Nanobody variants against a putative bacterial glycosyltransferase

Target, a putative bacterial glycosyltransferase or one domain of it: MENELISIVVPIYNVENYLRMCLDSIQKQTYTNFECLLINDGSPDNSAEICREYVAKDSRFRYFEKENGGLSSARNLGIECSGGGRTLLL

Starting nanobody: EVQLVESGGGLVQAGGSLRLSCAASGFAVSKGYAGWYRQAPGKQRVVVASIYSKDLTDYPDSVKGRFTISRDNAKNTVYLQMNSLKPEDTAVYYCAKLDPSPYIGKWHWGQGTQVTVSS

Here is the predicted structure of the unmutated complex.
């Protein structure tokens, strides 16, 4: 059975109210060989603190801050930092 | 120790060109993300050029077609070629490197180099 690392790229901007639900869903999925790259695109809300919480409690989460540059810039950075053979862009 | 040292800034007339250099030590410029940012007085620092692995580049619309990021692996240096300069391009320009940690990525910044474009 193939056990390929999947890299999930999550761009983050102004989503503090939804972010925990999203990350809990990723954390609970049945395919466990993943990494989740949290790309904070200069979000003005509390998203950074939420991201740091998940990184601290689950080593599959990785966190990156960048200055705001829009959705495609956040996705490009996530792809750059990805270690998996397949990448999912959210 | 990662260090980034910018040079090449200065005073130039509108329509002119400058080439900024970012000499790197402590890592290879051929690997990973590097970028150029600028900060005008009283404004937030913003990206003006990005280069990724495999030399994919990206630019905001305000500089696209005028600015070009590149790197020279032999000199371990990242460049920003700035053409058709406008007074609005006046800022301190910073080179930046992202060090991708297994947990939290770390940004390294240079000291900045002033670019002033006069009309």
């Amino acid at each position: 059975m193939e056990n390929e690392l999947i890299s999930i790229v999550v761009p983050i901007y102004n989503v503090e109210n939804y972010l925990r639900m999203c990350l809990d869903s990723i954390q609970k999925q049945t395919y466990t060989n993943f990494e989740c790259l949290l790309i904070n695109d200069g979000s003005p809300d509390n998203s950074a603190e939420i991201c740091r919480e998940y990184v601290a409690k689950d080593s599959r989460f990785r966190y990156f801050e960048k200055e705001n540059g829009g959705l495609s810039s956040a996705r490009n950075l996530g792809i750059e930092c990805s270690g998996g053979g397949r990448t999912l862009l959210l | 120790e990662v260090q980034l040292v910018e040079s090449g800034g200065g005073l130039v007339q509108a329509g002119g060109s400058l080439r900024l250099s970012c000499a790197a030590s402590g890592f290879a410029v051929s690997k990973g993300y590097a970028g150029w940012y600028r900060q005008a007085p009283g404004k937030q620092r913003v990206v003006v050029a990005s280069i990724y692995s495999k030399d994919l580049t990206d630019y905001p619309d305000s500089v696209k077609g005028r600015f070009t990021i590149s790197r020279d692996n032999a000199k371990n240096t990242v460049y920003l070629q700035m053409n058709s300069l406008k007074p609005e391009d006046t800022a301190v320009y910073y080179c930046a490197k992202l060090d991708p940690s297994p947990y939290i990525g770390k940004w390294h910044w240079g000291q900045g180099t002033q670019v002033t474009v006069s009309s």

The site centred on the target's strand from F61 to K66, with V55 and the D58–S59 loop on one side and a helix bearing N76, L77, E80 and C81 on the other. Each chain is numbered sequentially, without an antibody scheme. All structures and binding effects were computed rather than measured, and may be mistaken.

In the starting binder, CDR3 lay along the strand, where Y103 and G105 made backbone hydrogen bonds with target Y63 and L98 rested against target F64 and L77. Y52 and S53 of CDR2 met the helix at E80, while framework residues Y37 and R45 engaged target E67. Each variant was made from the best design so far, called the parent.

T57K+L98V was predicted to weaken binding greatly, and the starting design remained the parent. Binder T57 in CDR2 had no lasting contact, whereas L98 bridged target F64 and L77. The variant could not be placed reliably on the target. A shorter valine may have failed to span that hydrophobic patch, although the new lysine could also have contributed.

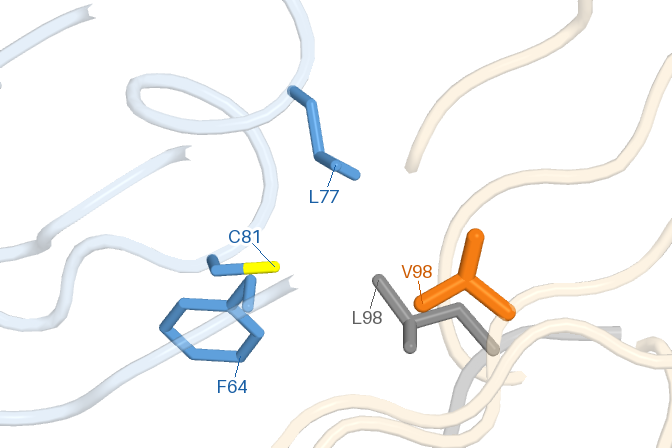
Binder L98V beside target F64, L77 and C81, with the old side chain in gray, the new one in orange and target residues in blue. Dashes in these pictures mark polar contacts in a single prediction; only those that persist from model to model count as bonds in the text.

G32S+Y103R came out far ahead in the prediction and became the parent. Binder position 32 in CDR1 only grazed target E80 before and after. In CDR3, R103 kept the tyrosine's contact with target V55 and its backbone pairing with Y63. It added packing against target S59 and R62 and hydrogen bonds to the backbone of V55 and F61, while binder I104 also reached V55. Arginine's long chain and hydrogen-bond donors plausibly suited the carbonyls around this loop, but the two mutations were not separated.

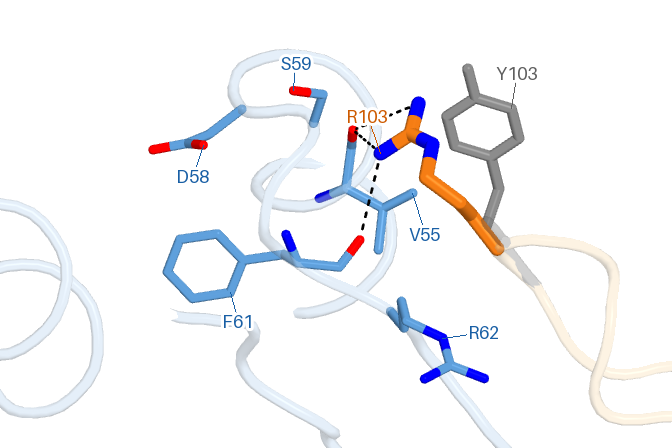
Binder Y103R among target V55, D58, S59, F61 and R62.

Y52F+S53P was expected to reduce affinity sharply and was dropped. In the parent's CDR2, Y52 lay against target N76, L77 and E80, and S53 hydrogen-bonded to E80 through both backbone and side chain. No dependable model of the new complex emerged. Proline has neither an amide hydrogen nor a hydroxyl, so it probably could not hold that carboxylate; losing the tyrosine hydroxyl may have added to the cost.

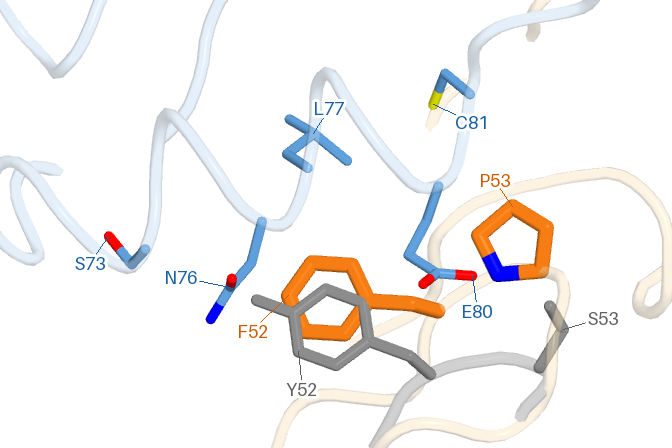
Binder Y52F+S53P against target S73, N76, L77, E80 and C81.

D58T+P100M was predicted to strengthen binding and was carried forward. In CDR2, binder D58 had brushed target S73 and N76, and threonine brushed only N76. In CDR3, M100 retained proline's backbone hydrogen bond to target R62 and its packing on F64 and C81, and extended to E80, while binder Y33 lost contact with target L77. Either the longer side chain or the removal of a negative charge near the helix could have helped.

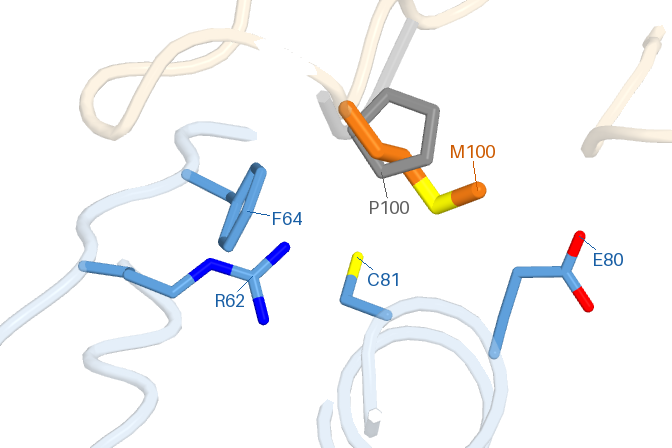
Binder P100M with target R62, F64, E80 and C81.

Y52H+L98F came out far behind this new parent in the prediction. Binder Y52 had covered target N76 and E80, and L98 had sat against target F64 and L77; where their replacements lay was uncertain. Histidine may have covered the helix less well, and a rigid phenylalanine may have crowded the space that leucine fitted.

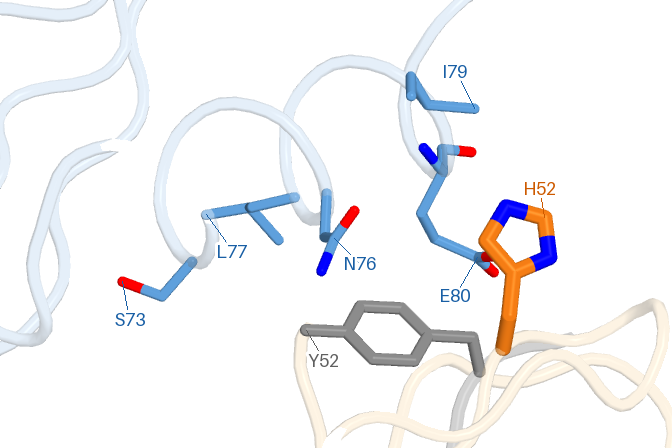
Binder Y52H near target S73, N76, L77, I79 and E80.

Y52R+S53H+M100W was predicted to be severely damaging, and the parent stayed. The mutations replaced both CDR2 residues holding target E80 and put a bulky indole where binder M100 had met target F64, E80 and C81. Crowding along the helix was a reasonable explanation, but there was no trustworthy bound structure to confirm it.

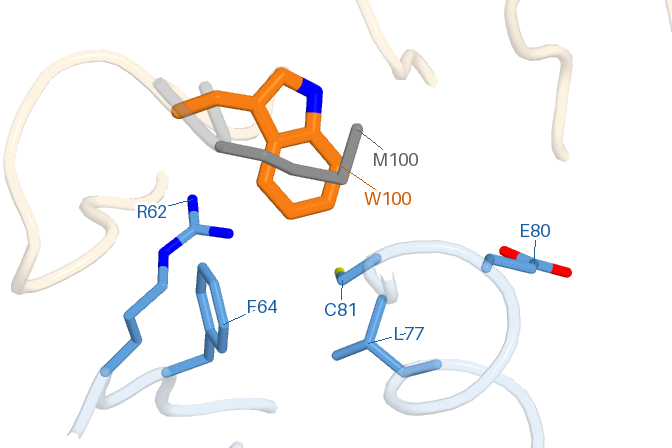
Binder M100W beside target R62, F64, L77, E80 and C81.

A34V+D55G+M100P was expected to enhance affinity and became the parent. Neither binder position 34 in CDR1 nor 55 in CDR2 touched the target consistently, before or after. The restored P100 gave up target E80 but kept R62, F64 and C81, and binder Y33 regained target L77. Since opposite exchanges at position 100 had each accompanied a gain, neither residue was shown to be superior. V34 and G55 may have helped indirectly by settling the loops.

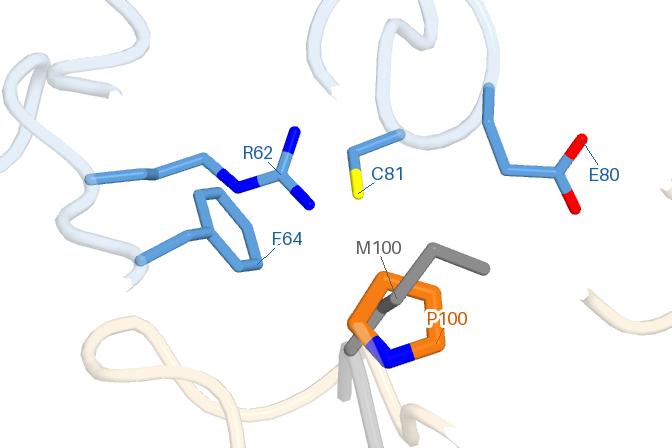
Binder M100P with target R62, F64, E80 and C81.

P100S+P102G was predicted to be tolerated, with binding about unchanged, and was not adopted. Binder S100 made the same contacts with target R62, F64 and C81 as proline had. G102 gained a backbone hydrogen bond to target R62, where P102 had no steady contact. That bond may have offset the greater flexibility of a CDR3 stripped of its prolines.

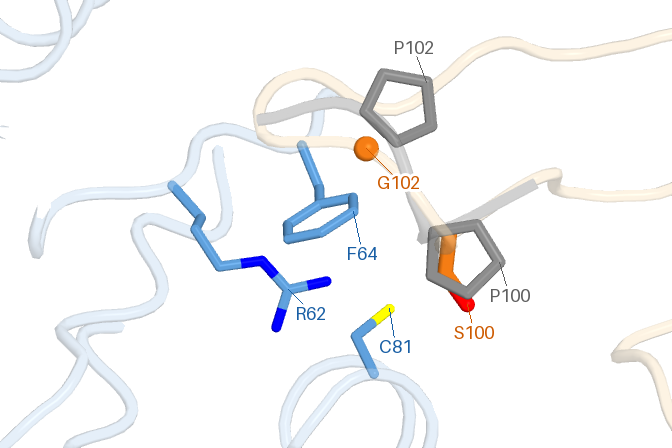
Binder P100S+P102G next to target R62, F64 and C81.

Y52N+L56Q was predicted to diminish binding greatly and was set aside. Where binder Y52 had packed against target N76 and E80, asparagine only skimmed E80. Binder Q56 lost leucine's faint contact with target N76, and the backbone hydrogen bond from binder Y33 to E80 disappeared too. This suggested that the large ring both covered the helix and supported CDR1, although Y52N was not tried alone.

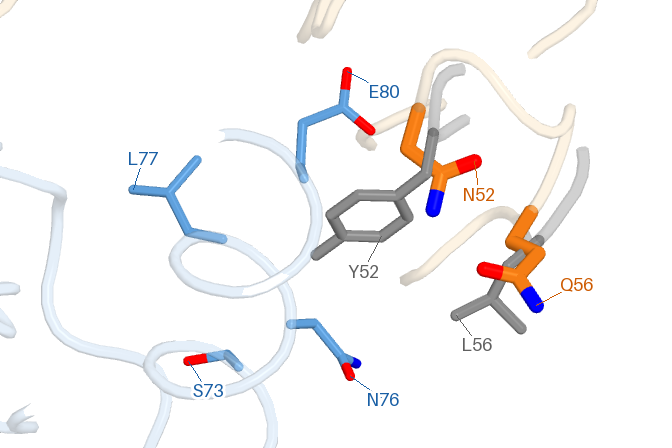
Binder Y52N+L56Q facing target S73, N76, L77 and E80.

For Y52Q+S53L+R103A, the prediction was a large loss of binding. In the parent, R103 hydrogen-bonded to the backbone of target V55, D58, S59 and F61, which an alanine side chain cannot do. The CDR2 mutations also removed the ring and hydroxyl that met target E80. The variant found no convincing placement, perhaps because both flanks of the interface were disturbed together.

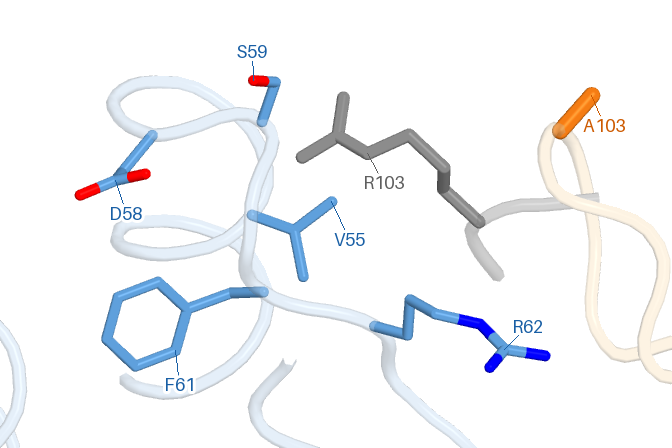
Binder R103A, laid onto the parent's pose, with target V55, D58, S59, F61 and R62.

L56N+W107F came out far behind in the prediction. Binder position 56 stayed in marginal contact with target N76. In CDR3, W107 had hydrogen-bonded to the backbone of target E65; F107 instead leaned on target K66, and binder L98 lost its packing against target F64. Phenylalanine lacks the indole NH, so the loss of an anchor for CDR3 was a plausible cause, though L56N could not be excluded.

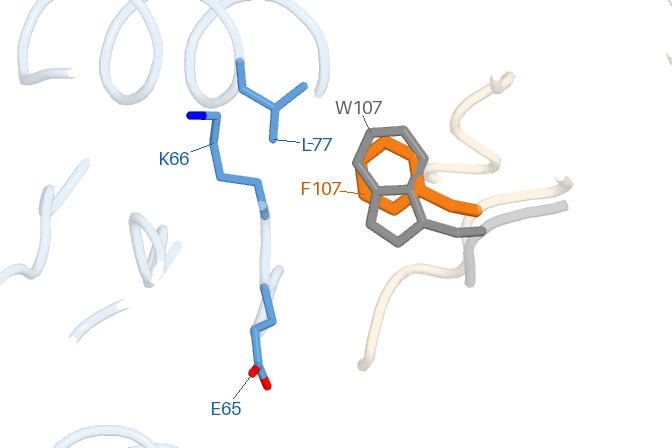
Binder W107F beside target E65, K66 and L77.

P100S+I104E was predicted to weaken binding, leaving the parent in place. Binder S100 again preserved proline's contacts. I104 had packed against target V55 and Y63, whereas glutamate kept Y63, lost V55 and formed a salt bridge with target R52. As P100S had been tolerated in another pairing, suspicion fell on I104E: the new ion pair may not have repaid the cost of putting a charge against a hydrophobic surface.

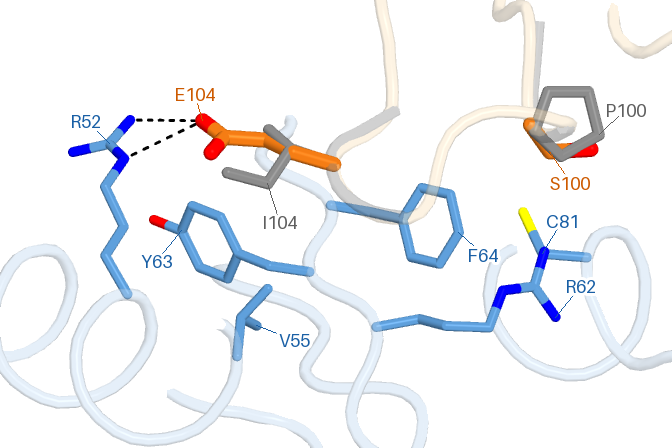
Binder P100S+I104E with target R52, V55, R62, Y63, F64 and C81.

K31Y+S32K was expected to reduce affinity and was not kept. In CDR1, position 31 had no persistent contact as either residue, and position 32 remained at the fringe of target E80. Lysine formed no salt bridge there, and the contacts did not explain the loss.

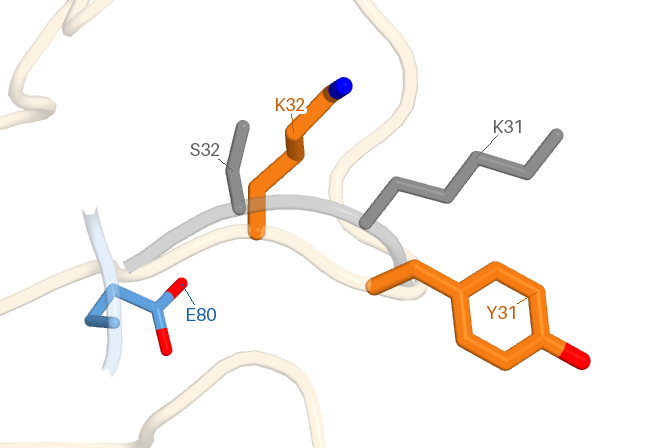
Binder K31Y+S32K shown with target E80.

R103F+I104M was predicted to be highly damaging. Phenylalanine could not supply the side-chain hydrogen bonds that binder R103 made around the target's V55–F61 segment, and methionine replaced a branched side chain on target V55 and Y63 with a more flexible one. Both may have mattered, but the variant's binding mode was unresolved.

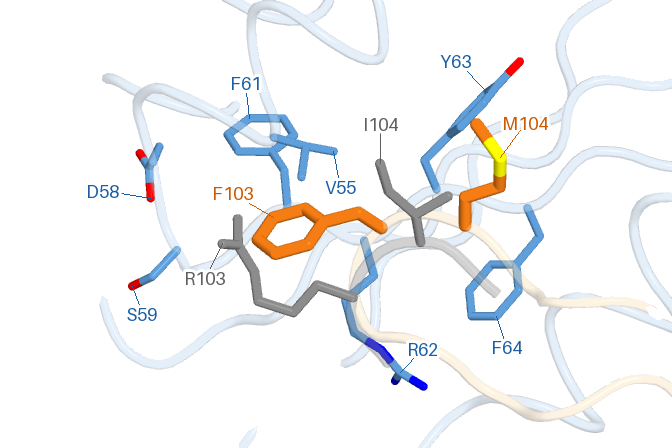
Binder R103F+I104M, superimposed on the parent's pose, with target V55, D58, S59 and F61 to F64.

G105Q+W107R was predicted to diminish binding steeply. Binder G105 had paired with the backbone of target Y63, and W107 had bonded to that of E65. No reliable complex was obtained. A side chain at 105 may have obstructed the close approach to the strand, and arginine, although a hydrogen-bond donor, may have been a poor substitute for the rigid indole.

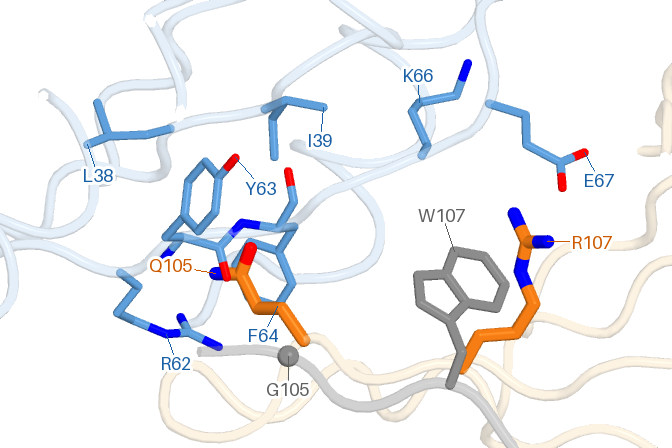
Binder G105Q+W107R among target L38, I39, R62, Y63, F64, K66 and E67.

S53D+L56Y+I104M fell far behind the parent in the prediction. Binder S53 had hydrogen-bonded to target E80, L56 had lightly touched N76, and I104 had covered V55 and Y63. The new contacts could not be established. Repulsion between aspartate and E80 was one likely factor, but I104M had also appeared in another large loss and could have shared the blame.

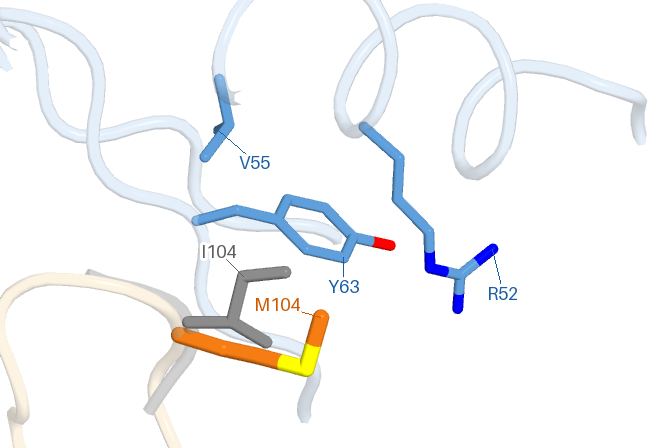
Binder I104M, overlaid on the parent's pose, with target R52, V55 and Y63.

L98Q+R103Y was expected to reduce affinity greatly and was discarded. Glutamine put a polar amide where binder L98 had met target F64 and L77, and tyrosine removed the arginine that bonded to the target loop. The variant had no well-defined position on the target. The starting design had one despite carrying Y103, which hinted that L98Q added a cost of its own.

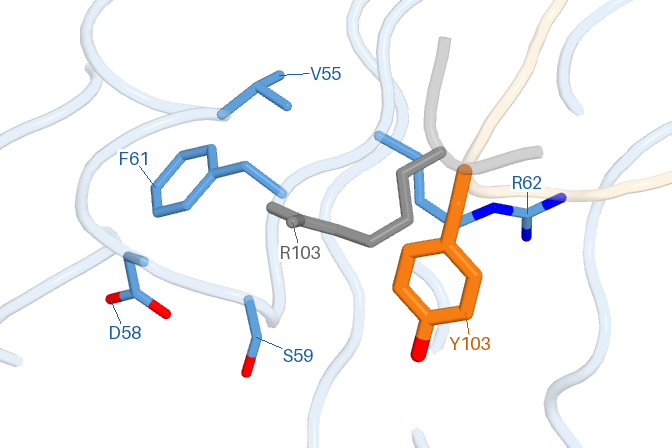
Binder R103Y, laid onto the parent's pose, near target V55, D58, S59, F61 and R62.

The best design overall carried G32S+A34V+D55G+D58T+Y103R, with position 100 back at proline. It was predicted to bind far better than the start, and its interface was modelled with confidence.

Final nanobody: EVQLVESGGGLVQAGGSLRLSCAASGFAVSKSYVGWYRQAPGKQRVVVASIYSKGLTTYPDSVKGRFTISRDNAKNTVYLQMNSLKPEDTAVYYCAKLDPSPRIGKWHWGQGTQVTVSS

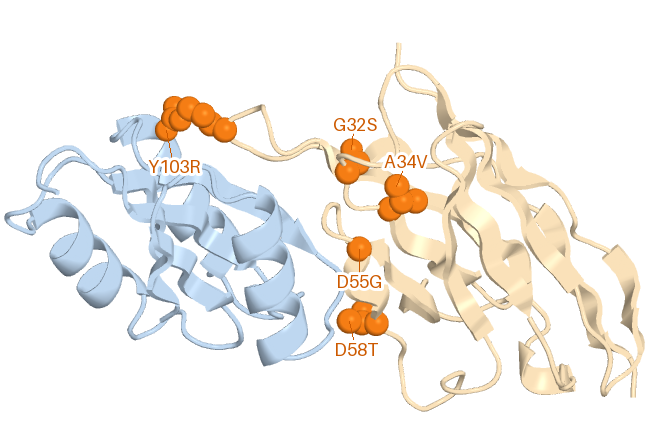
The whole final complex, with the target in pale blue, the binder in pale orange and side chains that differ from the start as orange spheres.

Because mutations always came in groups, the preferences at single positions remained inferences. Along the strand, the predictions favored a CDR3 that paired with the backbone of target Y63 through R103 and G105, with the arginine side chain reaching the backbone of target V55, D58, S59 and F61. They also favored leucine at binder position 98 against target F64 and L77, isoleucine at 104 against target V55 and Y63, and tryptophan at 107 to bond with target E65. Binder position 100 was more permissive, accommodating proline, methionine or serine in suitable combinations.

On the helix, the predictions favored tyrosine at binder position 52 and a small hydrogen-bond donor, serine, at 53, holding target E80 together with binder Y33. Framework Y37 and R45 met target E67 but were never varied. The changes to avoid, on this computed evidence, were replacing Y52, putting proline, bulk or negative charge at 53, altering the size or polarity of L98, charging position 104, enlarging G105, and giving up the side-chain hydrogen bonds of R103 or W107.